Minibinder mutants against a MIP18 family-like protein

The target is a MIP18 family-like domain-containing protein from Alphaproteobacteria. Its binding site is largely acidic and combines loops near the N terminus, a helical stretch that follows them, and a short helix and tail at the C terminus.

Target sequence: MNDPQEPMEGTPLIAPSTTDHPLYDAVTEACRGVYDPEIPVNIYDLGLIYTVDISPENEVKIVMTLTAPGCPVAGEMPGWVADAVEPLDGVKQVDVQLTWEPPWGMDMMSDEARLELGFM

Starting minibinder, 89 residues: SDAAQLRRNHAALRRANKILKRKLSPEEFRVMKTIHDMVMAGASDREAREYLKNQPLSEETYQKLLKTFEIAYGKYFRFVDRVARRARQ

The binder faces the target with helices 1 and 4. At the start, binder I19, L20 and I71 lie against target L115, while binder arginines and a lysine pair with acidic target side chains. Each mutant is built on and compared with the reference, the best design so far, and mutations always refer to the binder. All structures and outcomes here are computed, and none has been confirmed by experiment.

1. For the A4L mutant, the predicted binding affinity improves. Binder A4, early in helix 1, has no stable contact, whereas leucine just reaches target T19 and D25. The hydrogen bond from binder S1 to target D20 and the salt bridge from binder R15 to target E29 disappear. Leucine may cover a little more surface, though such light contact does not fully explain the gain. A4L is carried forward.

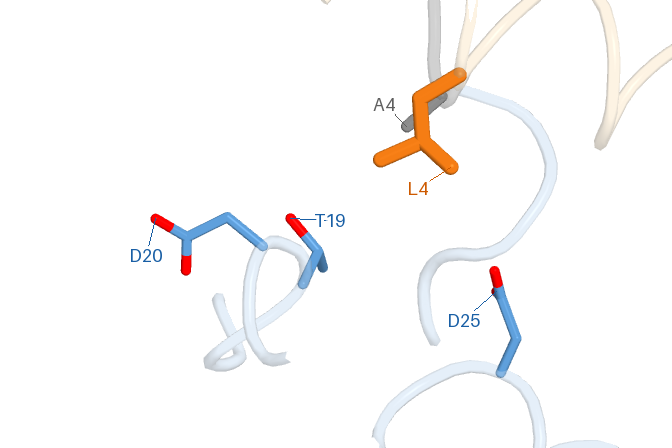
A4L beside target T19, D20 and D25, with the old side chain in gray, the new one in orange and target residues in blue. In every panel, a dashed line is a polar contact in that particular model; the text goes by what most predictions agree on, which may be fewer bonds.

2. When N9H/I19N/R22H/T68I is applied, contact with the target is expected to weaken sharply. In the reference, binder I19 rests on target E112, L115 and E116, binder R22 pairs with target E116, and binder T68 in helix 4 meets target F119. Binder N9 has no regular partner. The mutant cannot be placed reliably on the target. Lost hydrophobic packing and lost charge are both plausible causes, but this combination cannot separate them, and it is dropped.

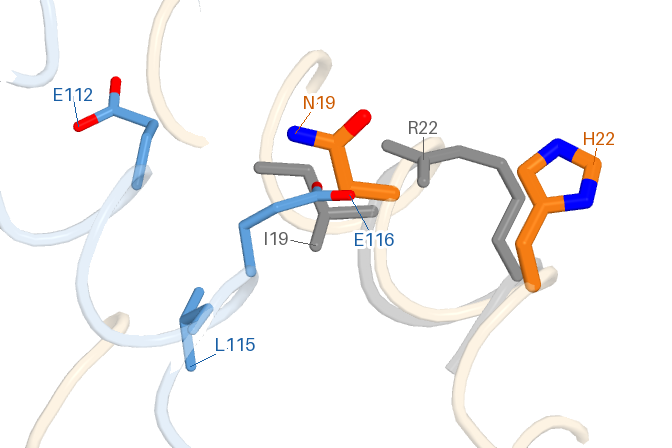
I19N and R22H drawn on the reference pose, with target E112, L115 and E116.

3. R22F is evaluated for its effect on binding, and the computed call is strongly unfavorable. Binder R22, late in helix 1, forms a salt bridge with target E116 that an uncharged ring cannot reproduce. The mutant has no dependable bound structure, so that explanation is an inference from the old contact. The reference keeps R22.

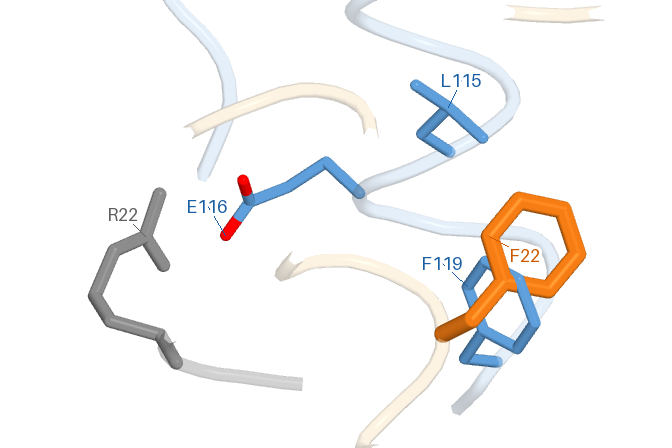
R22F drawn on the reference pose, with target L115, E116 and F119.

4. Q5L is predicted to leave the binder holding the target about as tightly. Binder Q5 in helix 1 only grazes target M8, and leucine makes no lasting contact. There appears to be little to lose here, and the added hydrophobic surface finds no partner. The reference is unchanged.

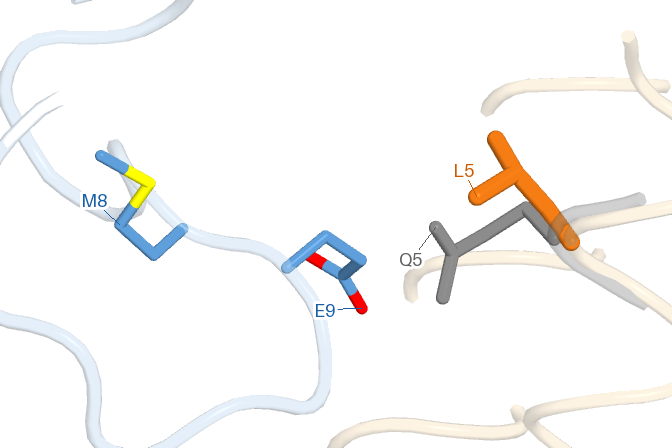
Q5L with target M8 and E9.

5. With I19N in place, modelled binding falls steeply. Binder I19 in helix 1 fits against target L115 and the neighboring E112 and E116, and with asparagine no reliable complex emerges. Glutamates have nonpolar carbons beneath their charged tips, so this patch probably suits a hydrocarbon side chain better than a polar amide. I19N alone is enough to produce a large loss like that of mutant 2, and it is not kept.

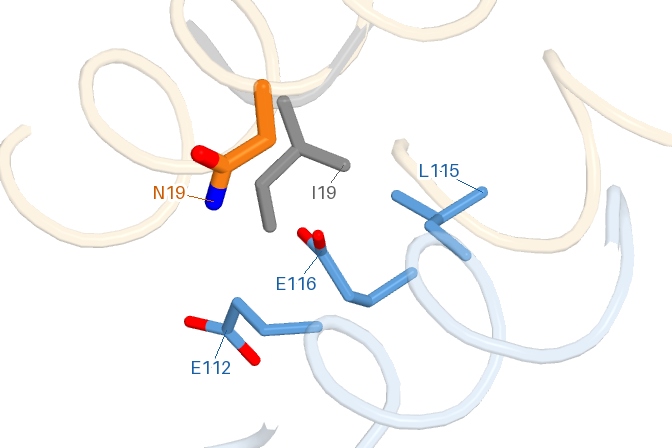
I19N drawn on the reference pose, with target E112, L115 and E116.

6. For the A16M mutant, the computed affinity improves. Binder A16, one turn of helix 1 from I19, hardly reaches target L115. Methionine extends across target D111, E112 and L115, probably filling space that alanine leaves open beside the existing hydrophobic cluster. The reference now carries A4L/A16M.

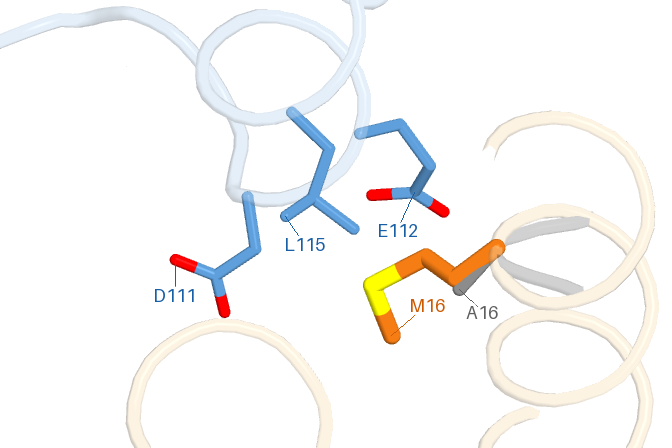
A16M with target D111, E112 and L115.

7. When I71W is applied, the predicted hold on the target weakens greatly. Binder I71 in helix 4 sits against target D111 and L115. The tryptophan mutant yields no trustworthy bound arrangement, possibly because its large ring cannot fit where the helices meet. I71 stays in the reference.

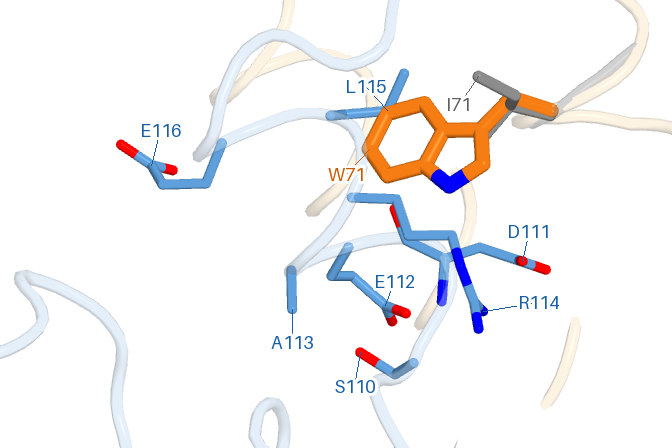
I71W drawn on the reference pose, with the target stretch from S110 to E116.

8. N9F is assessed for its effect on binding, and the predicted call is neutral. Binder N9 in helix 1 brushes target E9. Phenylalanine lies against target M8 and E9, and binder R8 also gains contact with target E9. The contacts do not explain why this extra packing brings no clear benefit. The reference stays as it is.

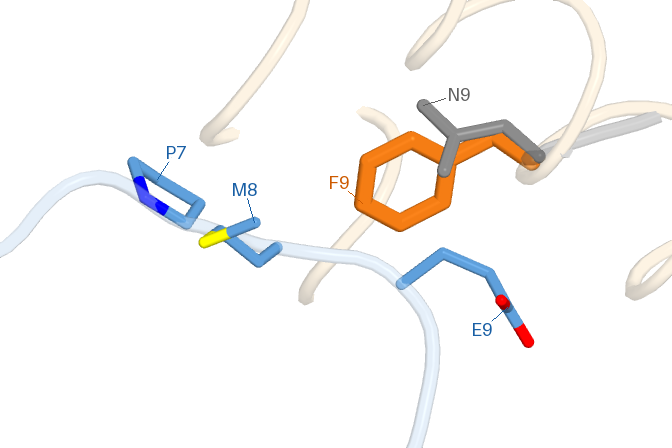
N9F with target P7, M8 and E9.

9. L20Y/L24K/I71V/F79L is expected to leave the binder holding the target far less tightly. In the reference, binder L20 meets target L115, binder L24 in the loop after helix 1 meets target M120, and binder I71 meets target D111 and L115. Binder F79 in helix 4 has no stable contact. No binding position can be assigned to the mutant with confidence. Enlarging, charging and shortening hydrophobic residues together may disrupt their packing, but no single mutation can be blamed, and none is retained.

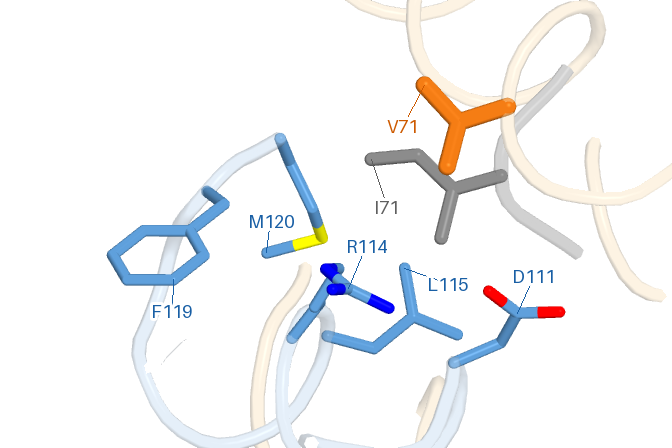
I71V drawn on the reference pose, with target D111, R114, L115, F119 and M120.

10. With Q5V/R7T/R8Y/I19H in place, predicted binding falls sharply. All four positions are in helix 1. In the reference, binder Q5 touches target M8 and hydrogen-bonds to the backbone of target E9. Binder R7 and R8 pair with target D25, and R8 also engages target Y24 and the backbone of target T19. The mutant's placement is uncertain. Removing positive charge near the aspartate could be responsible, as could putting a polar ring where binder I19 meets target L115. The reference stands.

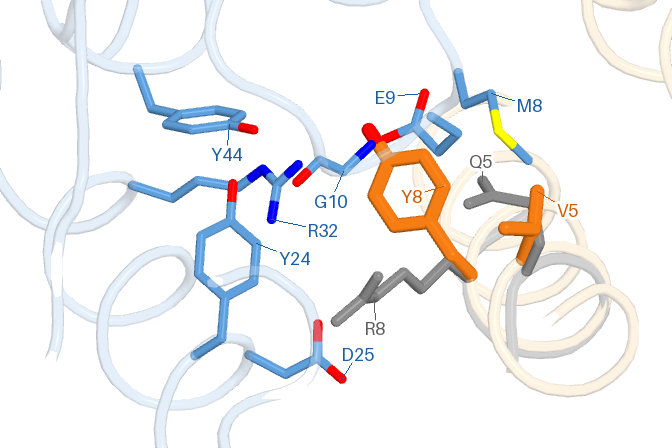
R8Y and Q5V drawn on the reference pose, with target residues including M8, E9, Y24 and D25.

11. For the N9F/H10K/M16I/H36Y mutant, the modelled affinity improves. Binder F9 spreads over target P7, M8 and E9, where asparagine only brushes the last. Binder I16 keeps methionine's contacts with target E112 and L115 but not D111. Binder positions 10 (helix 1) and 36 (helix 2) have no stable contact before or after. Elsewhere, binder R8 gains packing against target E9, and binder K75 trades its salt bridge with target D111 for hydrogen bonds to the backbone of target M8 and G10. Closer engagement of the target's N-terminal loop may explain the gain, but N9F alone is neutral in mutant 8 and no one mutation can be credited. All four enter the reference.

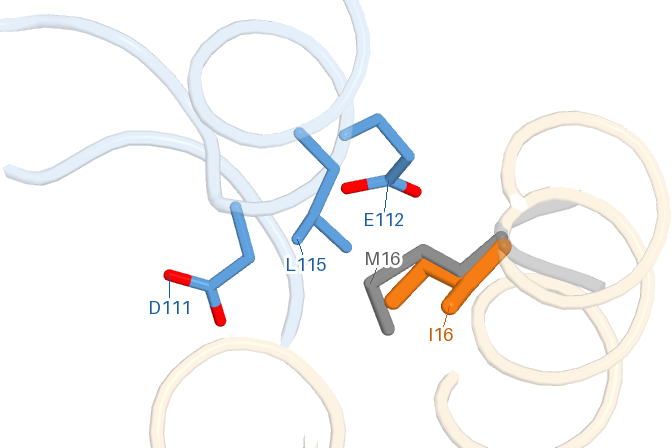
M16I with target D111, E112 and L115.

12. When L4Y is applied, contact with the target is predicted to weaken greatly. Binder L4 lightly touches target T19, D20 and D25, while tyrosine grazes only D20. Binder F9 also loses target P7, and binder K75 loses its hydrogen bond to target M8. The local change is small for so large an effect, which suggests that the bulkier ring shifts how the binder meets the N-terminal loop. L4 is retained.

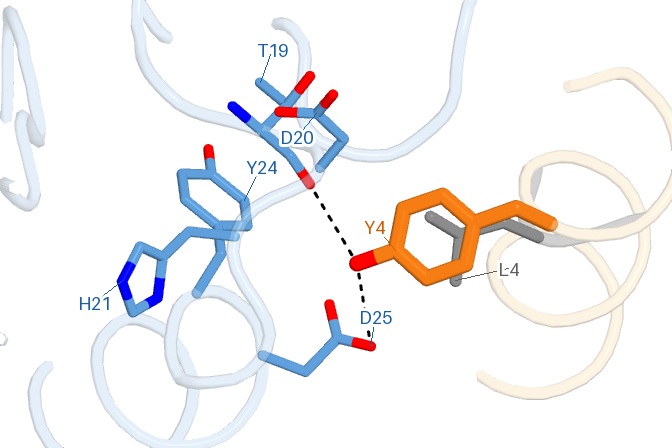
L4Y with target T19, D20, H21, Y24 and D25.

13. F9D is evaluated for its effect on binding, and the computed call is unfavorable. Aspartate keeps none of the ring's contacts with target P7, M8 and E9. Binder Q5 also lets go of target M8, and binder R8 and A12 of target E9. Since asparagine and phenylalanine perform alike in mutant 8, losing the ring may not be the whole cause, and the new negative charge may repel the acidic loop. The reference keeps F9.

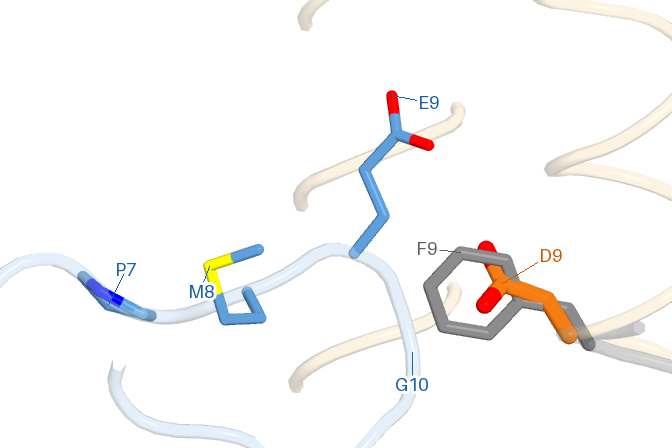
F9D with target P7, M8, E9 and G10.

14. Q5I/R8M/R15Y/I19L is predicted to leave the binder holding the target much less tightly. In the reference, binder Q5 touches target M8, binder R8 pairs with target D25, and binder R15 pairs with target E9 and E112 while lying against the like-charged target R32. The mutant gives no reliable complex. Losing both arginines plausibly outweighs any relief of repulsion, and leucine may fit target L115 differently from binder I19, but these effects are not separated. The set is dropped.

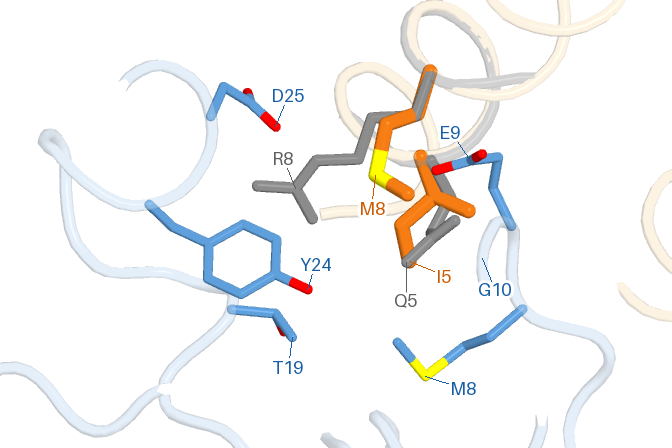
R8M and Q5I drawn on the reference pose, with target residues including M8, E9, T19, Y24 and D25.

15. With I71Y in place, computed binding falls steeply. Tyrosine keeps the contacts with target D111 and L115 and adds packing and a hydrogen bond to target R114, while binder K75 regains its salt bridge with target D111. However, binder F9 loses target P7 and M8, and binder K67 loses target M120. As with tryptophan, the ring may be too large to let the rest of the interface seat properly, despite the local gains. I71 is retained.

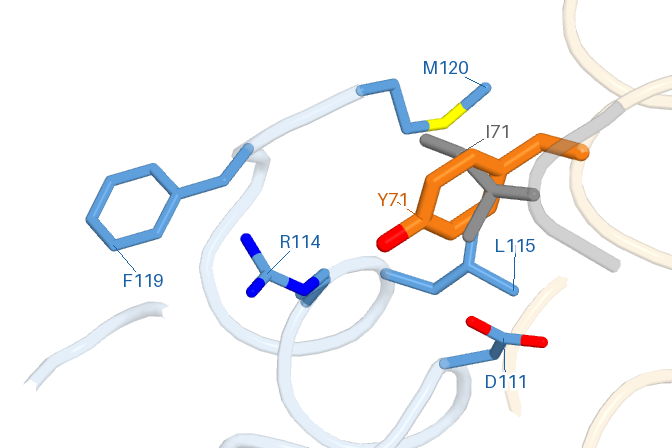
I71Y with target D111, R114, L115, F119 and M120.

16. For the I19G mutant, the predicted affinity declines greatly, and the bound position becomes uncertain. Glycine removes the side chain that lies against target E112, L115 and E116, and it may also loosen helix 1. Together with I19N, this suggests that the position needs nonpolar bulk. The reference is unchanged.

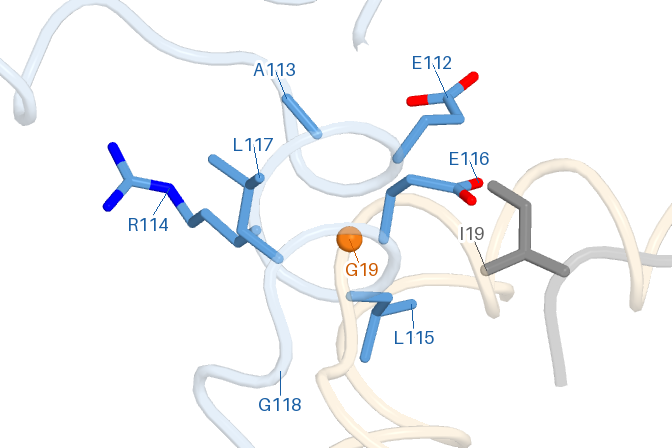
I19G drawn on the reference pose, with the target stretch from E112 to G118.

The best design overall is mutant 11, which differs from the start by A4L/N9F/H10K/A16I/H36Y. It is predicted to bind far better than the starting design, and its interface is modelled with confidence.

Final sequence: SDALQLRRFKAALRRINKILKRKLSPEEFRVMKTIYDMVMAGASDREAREYLKNQPLSEETYQKLLKTFEIAYGKYFRFVDRVARRARQ

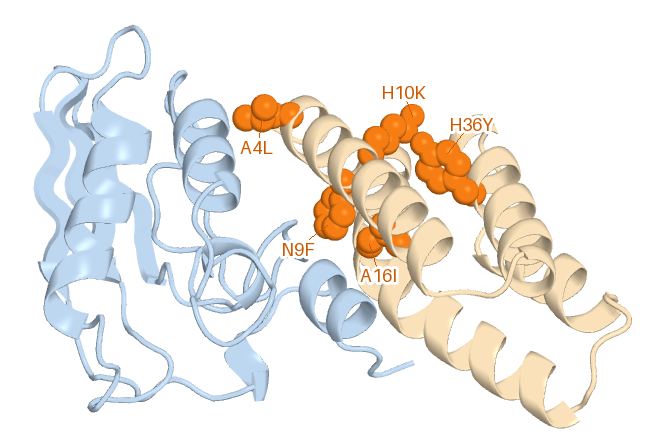
The whole final complex, with the target in pale blue, the binder in pale orange and the side chains that differ from the start as orange spheres.

The predictions favor a closely fitted hydrophobic cluster around target L115, supplied by binder positions 16, 19, 20 and 71. Isoleucine does best among the residues tried at 19 and 71. At 16, methionine improves on alanine, and isoleucine serves in the best design. Around the cluster, the favored binder meets acidic residues with positive charge: its R22 pairs with target E116, R15 with target E9 and E112, R8 with target D25, and R82 and R86 with target E6. Of these arginines, only R22 is tested alone.

Toward the target's N-terminal loops, the predictions favor leucine at binder position 4 and an uncharged residue at 9, where phenylalanine adds packing but no clear gain by itself. They argue against tyrosine at 4, large aromatic rings at 71, asparagine or glycine at 19, aspartate at 9 and phenylalanine in place of binder R22. New local contacts appear to be worthwhile only if the binder remains seated on both the N-terminal loop and the C-terminal helix of the target.